# Fitting a nanobody to a DUF3826 protein

The target, a DUF3826 domain-containing protein from Bacteroidota, presents a largely helical site where aromatic and aliphatic side chains lie among lysines, arginines and glutamates. A binder has to cover nonpolar surface without stranding those charges away from water. All structures and outcomes here are computer predictions, not measurements.

Target: MTNHLTAVKDWHNAHPVTENPGGVNPATGNAFSNLDWEVIYCSQKPKTVHENLMNVLNAELSPEQVEMILDKYTIGKVAFTLKGYEAIVPDLTDKERAEILKNLKQAREQAIDYKSMKEISAIFEIYKTKCEQYLNNNGRSWRQLFKNYVDKRNAEKATQNKK

Starting nanobody: QVQLVESGGGLVQAGGSLRLSCAASRRISDFISMAWFRQAPGKEREFVAKIDLFDDSTTYGDSVKGRFTISRDKGKNTVYLQMDSLKPEDTAVYYCAAEYYDFDTPDPDSTLYWGQGTQVTVSS

Computed backbone of the complex, before any changes:
Amino acid sequence: MTNHLTAVKDWHNAHPVTENPGGVNPATGNAFSNLDWEVIYCSQKPKTVHENLMNVLNAELSPEQVEMILDKYTIGKVAFTLKGYEAIVPDLTDKERAEILKNLKQAREQAIDYKSMKEISAIFEIYKTKCEQYLNNNGRSWRQLFKNYVDKRNAEKATQNKK
Amino acid sequence: QVQLVESGGGLVQAGGSLRLSCAASRRISDFISMAWFRQAPGKEREFVAKIDLFDDSTTYGDSVKGRFTISRDKGKNTVYLQMDSLKPEDTAVYYCAAEYYDFDTPDPDSTLYWGQGTQVTVSS
């Protein structure tokens, strides 16, 4: 992973974003930044760097071991984010869980093309937006569920702080 | 890692109007509230206005009630402060603040983020 991170950094230093054609970032409702443009439209990716890592990992490790390495690279964001959705959405169905997990795993694999937690967070933010659009289209009221969860957490913290 | 960028500040005569904007770098679905604060030279930072991003309810500081309006566009990470009937006492650096909740961590919690500020100057 250390050699991969160096190769990713070197690639991005050699391929700075030189053109941002604009548009609206669906995750923020604001204009795309250069980072957003690079991540979302994928006009320049370290494709050879990506494939080299994945080829080595798949050749030498089991699928479970590869998953563990990708999870460590993204500091467990798939698991923590899925736990978040399970805590926020009551009675999350197997179908909903599978669609959420599919999106989070796509974010995780895309994240190995980038060198910083800021970039990794931006990638996950886009896929979380897709998950929440899916949940709303599947009959959930995501903003209301999130409000209920935040209110519950704040009430729990207020009780703890009174001690 | 939320970045807040304020705009719309400037110089205006007393009785005039300005509209401030604050754009956030993260998706709106993680935000709880957004607010405006201000700080004049030699004074403590003062609450101006707050909007709850769940139900759009608003709260105002006493010194600006009836003159200032906080609002947002639904589906955007942009909050506005419409400032009418401006007085020289409104001269300050205006700061955007946002309460952001990140649930994809081991211990989810809210964090308060601040912008860099935009200068508003009201001349007599």
């Amino acid at each position: 992973m250390t050699n991969h991170l160096t190769a990713v950094k070197d690639w991005h230093n050699a391929h700075p974003v030189t053109e941002n054609p604009g548009g609206v970032n669906p995750a923020t409702g604001n204009a795309f930044s250069n980072l957003d443009w690079e991540v979302i439209y994928c006009s320049q990716k370290p494709k050879t760097v990506h494939e080299n890592l994945m080829n080595v990992l798949n050749a030498e490790l089991s699928p479970e071991q590869v998953e563990m390495i990708l999870d460590k690279y993204t500091i467990g964001k798939v698991a923590f984010t899925l736990k978040g959705y399970e805590a926020i959405v009551p009675d999350l169905t197997d179908k909903e869980r599978a669609e959420i997990l599919k999106n989070l795993k796509q974010a995780r694999e895309q994240a190995i093309d980038y060198k910083s937690m800021k970039e990794i967070s931006a990638i996950f933010e886009i896929y979380k937006t897709k998950c929440e659009q899916y949940l709303n289209n599947n009959g959930r009221s995501w903003r209301q569920l999130f409000k209920n969860y935040v209110d519950k957490r704040n009430a729990e913290k207020a009780t703890q702080n009174k001690k | 890692q939320v970045q807040l960028v304020e705009s719309g500040g400037g110089l205006v005569q007393a009785g005039g109007s300005l509209r401030l904007s604050c754009a956030a770098s993260r998706r709106i679905s993680d935000f709880i509230s957004m607010a405006w604060f201000r700080q004049a030279p030699g004074k403590e930072r003062e609450f101006v206005a707050k909007i709850d991003l769940f139900d759009d309810s608003t709260t105002y500081g006493d010194s600006v009630k009836g003159r200032f309006t906080i609002s947002r566009d639904k589906g955007k990470n942009t909050v506005y402060l419409q400032m009418d009937s401006l007085k020289p006492e409104d001269t300050a650096v205006y700061y955007c603040a946002a309460e952001y909740y990140d649930f994809d961590t081991p211990d989810p919690d809210s964090t308060l983020y601040w912008g860099q500020g935009t200068q508003v100057t009201v001349s007599s």

Residues are numbered sequentially along each chain, not by an antibody scheme. Each step makes replacements in the parent sequence, meaning the best design so far.

## Step 1: R26H+R27T

R26H+R27T, in CDR1, receives a predicted verdict of neutral. The arginines give up salt bridges to target E125 and E132. H26 finds no lasting partner, while T27 rests against target N30. Elsewhere, binder Y100 gains a hydrogen bond to target E125, and binder I32 and F103 reach target F146, which may compensate. The parent sequence stays.

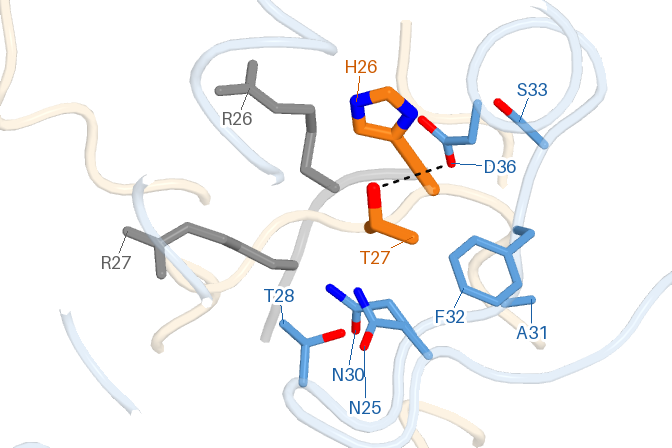
R26H+R27T near target T28 and N30, with old side chains in gray, new ones in orange and target residues in blue. In every panel, a dashed line is a polar contact in that particular model; only those that persist from model to model count as bonds in the text.

## Step 2: R27Y+F103V

On this prediction, R27Y+F103V would weaken binding. Binder F103, in CDR3, nestles among target G84, Y85, I88, K128 and W142, whereas the shorter valine keeps only I88. Y27 loses the salt bridge to target E132 and merely grazes target T28 and N30. Either loss could contribute, and neither replacement is kept.

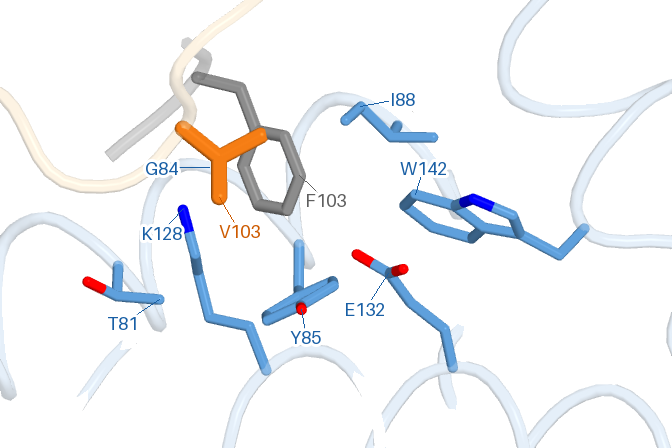
F103V with target G84, Y85, I88, K128 and W142.

## Step 3: I32T+F103V

Grafting I32T+F103V onto the parent sequence loosens its predicted grip. In CDR1, T32 still touches target V150, as isoleucine did. V103 leaves the phenylalanine's pocket largely empty, only brushing target K128, F146 and Y149. Valine is probably too short here, though it is never tested alone. The pair is dropped.

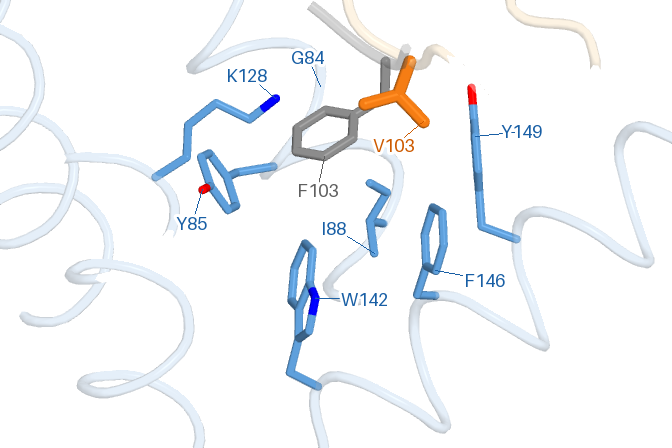
F103V with target Y85, I88, K128, F146 and Y149.

## Step 4: D30S+F31A

In the model, D30S+F31A seems favorable to binding. Binder position 30, in CDR1, trades a salt bridge with target K128 for packing against target F146. A31 retains the backbone hydrogen bond to target R143, which evidently needs no aromatic ring. Binder R27 also gains contact with target T129, and binder F103 with target Y149. Smaller side chains may let the loop settle closer. Both replacements enter the parent sequence.

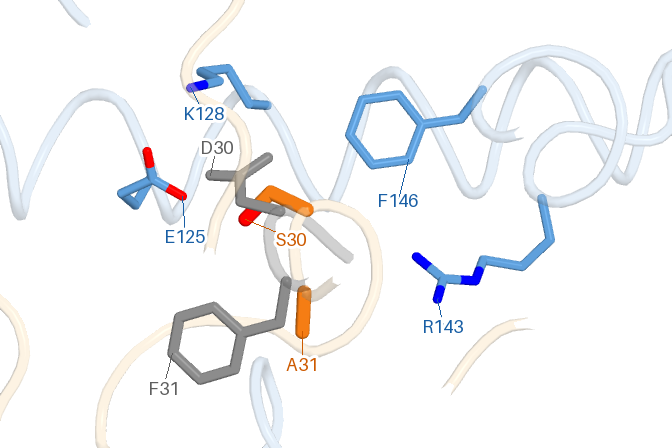
D30S+F31A with target K128, R143 and F146.

## Step 5: R26I+F54L

Against the parent sequence, R26I+F54L is predicted to be weaker. I26 cannot form arginine's salt bridge to target E125 and scarcely reaches target T28. In CDR2, L54 preserves phenylalanine's packing on target R143, F146 and K147. The direct loss is thus at position 26, although the bridge between binder D107 and target R153 also disappears. The pair is set aside.

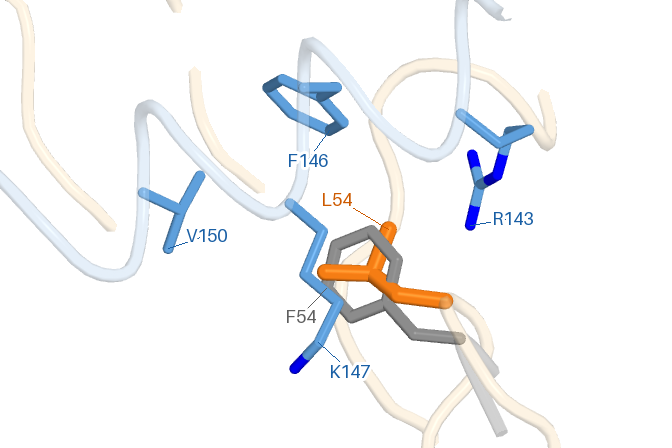
F54L with target R143, F146, K147 and V150.

## Step 6: F54V+D104L

For F54V+D104L, the computed verdict is a large loss. V54 keeps target R143 and K147 but no longer reaches F146. In CDR3, L104 puts hydrocarbon against target K77, E125 and K128, where aspartate bridged both lysines. The binder shifts, and its A24 loses a backbone hydrogen bond to target N30. Lost packing and a poor match to the charges may both matter. The parent sequence stands.

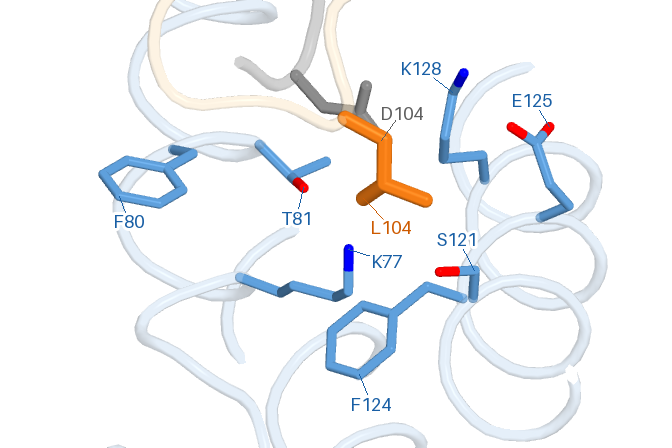
D104L with target K77, T81, F124, E125 and K128.

## Step 7: P108W+D109Y

P108W+D109Y, in CDR3, would make binding weaker on this prediction. W108 keeps the backbone hydrogen bond to target R153 and adds packing on target K83, G84, A87 and Y149. Y109, however, forfeits aspartate's salt bridge to target K157. Binder S30 and F103 lose contact with target F146 and Y149, respectively, so the new packing appears to come at a price. Neither is retained.

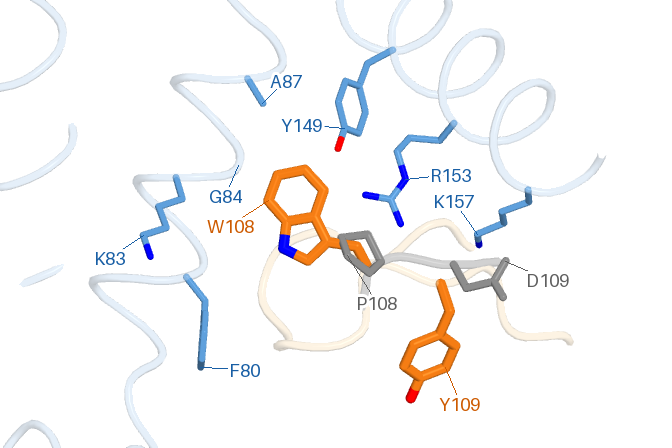
P108W+D109Y with target K83, A87, Y149, R153 and K157.

## Step 8: R26K+D104W

Adding R26K+D104W to the parent sequence loosens its modelled hold. K26 keeps the positive charge but not the bridge to target E125. W104 exchanges aspartate's salt bridges for packing on target F80, T81, Y85 and K128, plus a hydrogen bond to the T81 backbone. Binder F103 loses target Y85 and K128, suggesting that the tryptophan crowds its neighbor. The pair is discarded.

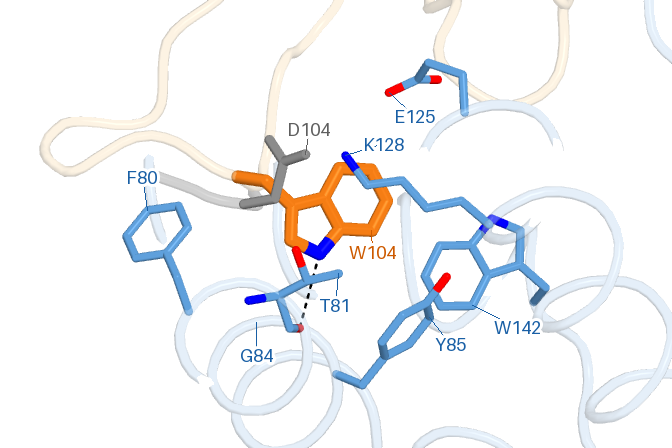
D104W with target F80, T81, Y85 and K128.

## Step 9: F54Q+F103S

F54Q+F103S seems strongly unfavorable to predicted binding. The model cannot place this variant reliably, so its contacts are unknown. Both rings, one beside target F146 and the other beside target Y85 and I88, give way to polar groups. That plausibly removes much of the hydrophobic anchoring. The parent sequence is unchanged.

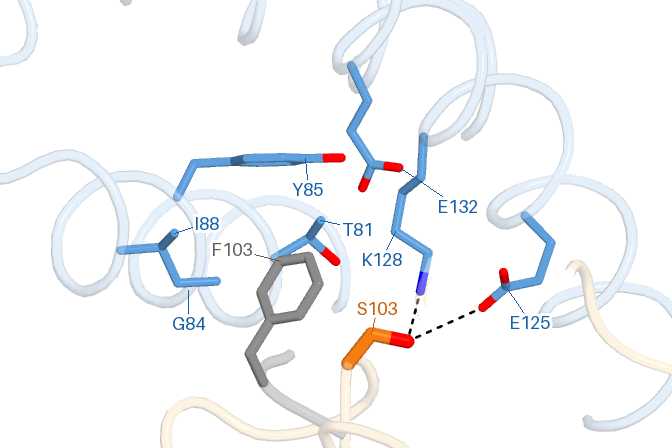
F103S with target G84, Y85, I88 and K128.

## Step 10: T105W+P106L

Compared with the parent sequence, T105W+P106L comes out weaker in the model. In CDR3, W105 only skims target F80, as threonine did, and L106 leans on F80 much like proline. Binder F103 loses target Y149, but the contacts otherwise explain little. Removing proline may make the loop less rigid. Neither carries forward.

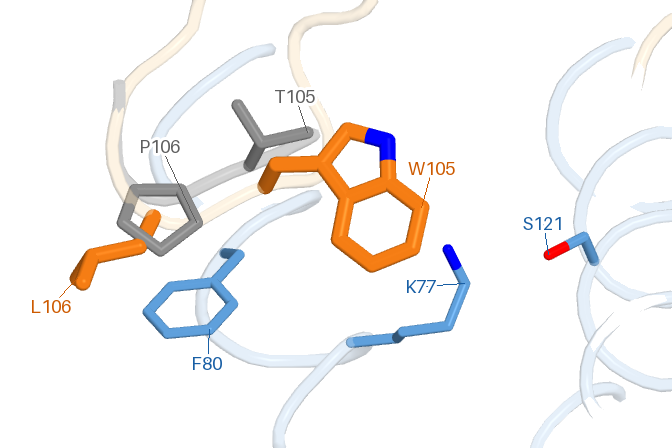
T105W+P106L with target K77, F80 and S121.

## Step 11: S29G+S30T

The predicted verdict on S29G+S30T is a gain. In CDR1, G29 gives up serine's hydrogen bond to target E132, but its backbone now bonds to target W142 as well as R143. T30 stays against target F146, and binder I28 comes to rest on target R143. Glycine's flexibility and threonine's extra methyl group could each improve the fit. Both join the parent sequence.

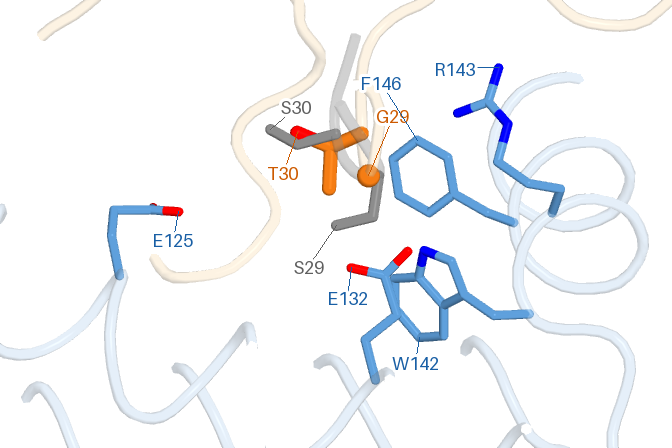
S29G+S30T with target E132, W142, R143 and F146.

## Step 12: I28T+F103S

On this prediction, I28T+F103S would make binding much weaker. No dependable arrangement of the complex emerges. The replacements remove the CDR1 isoleucine lying on target R143 and the CDR3 ring beside target Y85 and I88. F103S is shared with step 9, which casts suspicion on it without isolating it. The parent sequence remains.

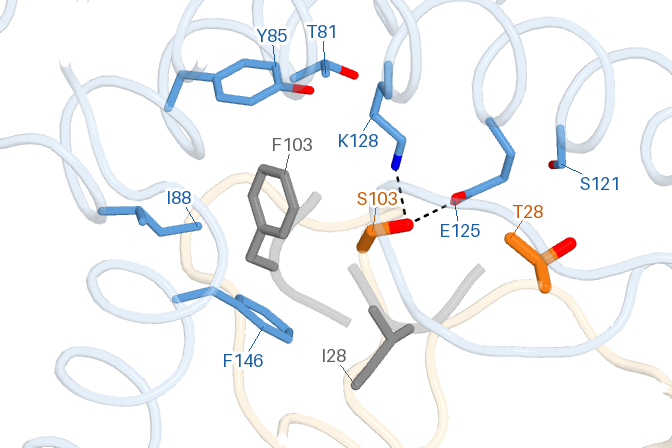
I28T+F103S with target Y85, I88, K128 and F146.

## Step 13: F54D+D104Y

Grafting on F54D+D104Y greatly loosens the predicted grip. D54 makes a salt bridge to target R143 but loses target F146, and binder I28 and L53 lose their own contacts with R143. Y104 packs on target T81 and K128 without aspartate's bridges, while binder F103 loses K128. The new charge pair apparently cannot repay these losses, and the variant is dropped.

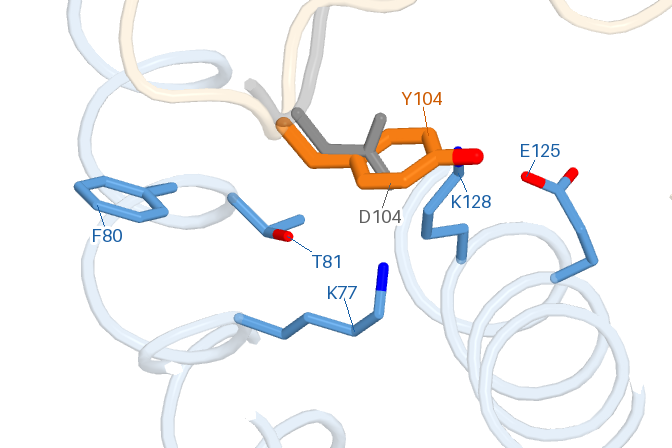
D104Y with target K77, T81 and K128.

## Step 14: F103L+D104G

F103L+D104G seems inconsequential for modelled binding. L103 loses target W142 and Y149 but still covers G84, Y85 and I88, and its backbone bonds to target K128. G104 surrenders the salt bridges and hardly contacts the target, while binder R26 gains a bridge to target E125. This suggests that bulk at position 104 matters more than lost charge. The parent sequence is kept.

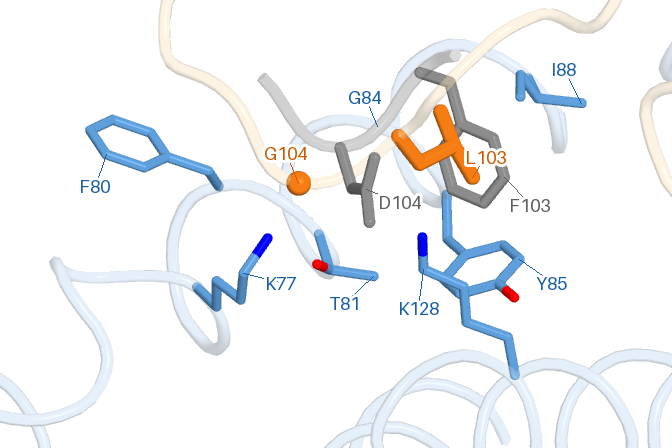
F103L+D104G with target K77, G84, Y85, I88 and K128.

## Step 15: D52N+F54L

Set against the parent sequence, D52N+F54L is predicted to be stronger. CDR2 position 52 has no persistent target contact before or after. L54 keeps target F146 and K147 and exchanges R143 for V150. Binder I32 gains target F146 and V150, and binder Y101 hydrogen-bonds to target Y149, although binder F103 loses target W142 and Y149. Since F54L accompanied a predicted loss in step 5, its value may depend on context, or N52 may help indirectly. Both are kept.

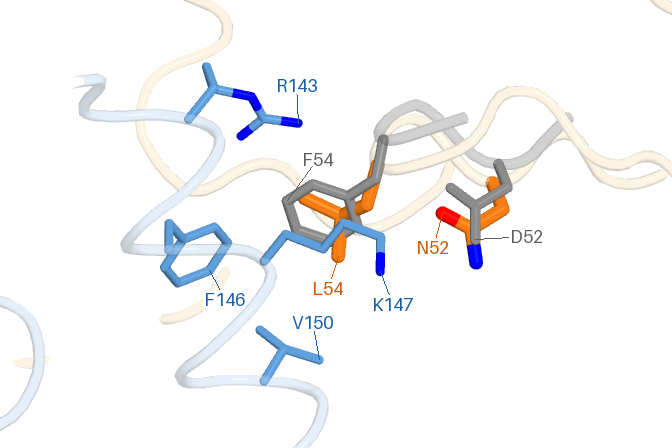
D52N+F54L with target R143, F146, K147 and V150.

## What this target wants

The best design carries S29G, D30T, F31A, D52N and F54L and is predicted to bind far better than the starting nanobody, with a confidently modelled interface.

Final nanobody: QVQLVESGGGLVQAGGSLRLSCAASRRIGTAISMAWFRQAPGKEREFVAKINLLDDSTTYGDSVKGRFTISRDKGKNTVYLQMDSLKPEDTAVYYCAAEYYDFDTPDPDSTLYWGQGTQVTVSS

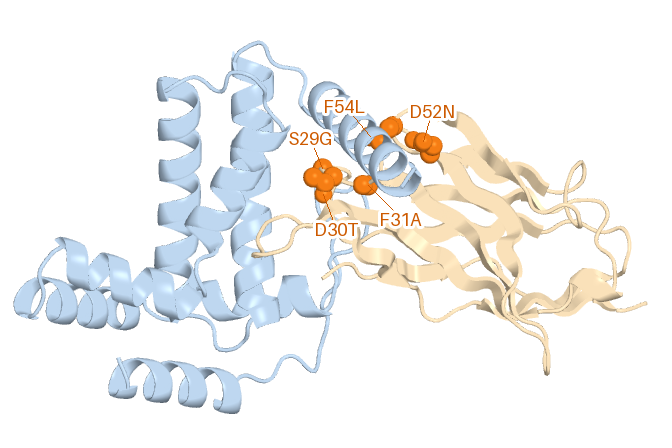
The final complex, with the target in pale blue, the binder in pale orange and changed side chains as orange spheres.

The predictions favor substantial hydrophobic side chains, phenylalanine or leucine, at binder positions 103 and 54. The first sits against target G84, Y85 and I88, the second against target F146 and K147. Binder I32 and Y101 also cover target F146, with Y101 hydrogen-bonding to target Y149 and R153.

In CDR1, the predictions favor small residues at positions 29 to 31, with backbone hydrogen bonds to target W142 and R143. Binder R27, D104 and D109 supply complementary charges to target E125 and E132, K77, and R153, respectively, though the bridges at 27 and 104 can be lost without a net predicted cost.

Although these replacements were only tested in pairs, the predictions argue against valine or polar residues at binder positions 54 and 103, bulky side chains at 104, and enlarging the CDR3 residues that follow it.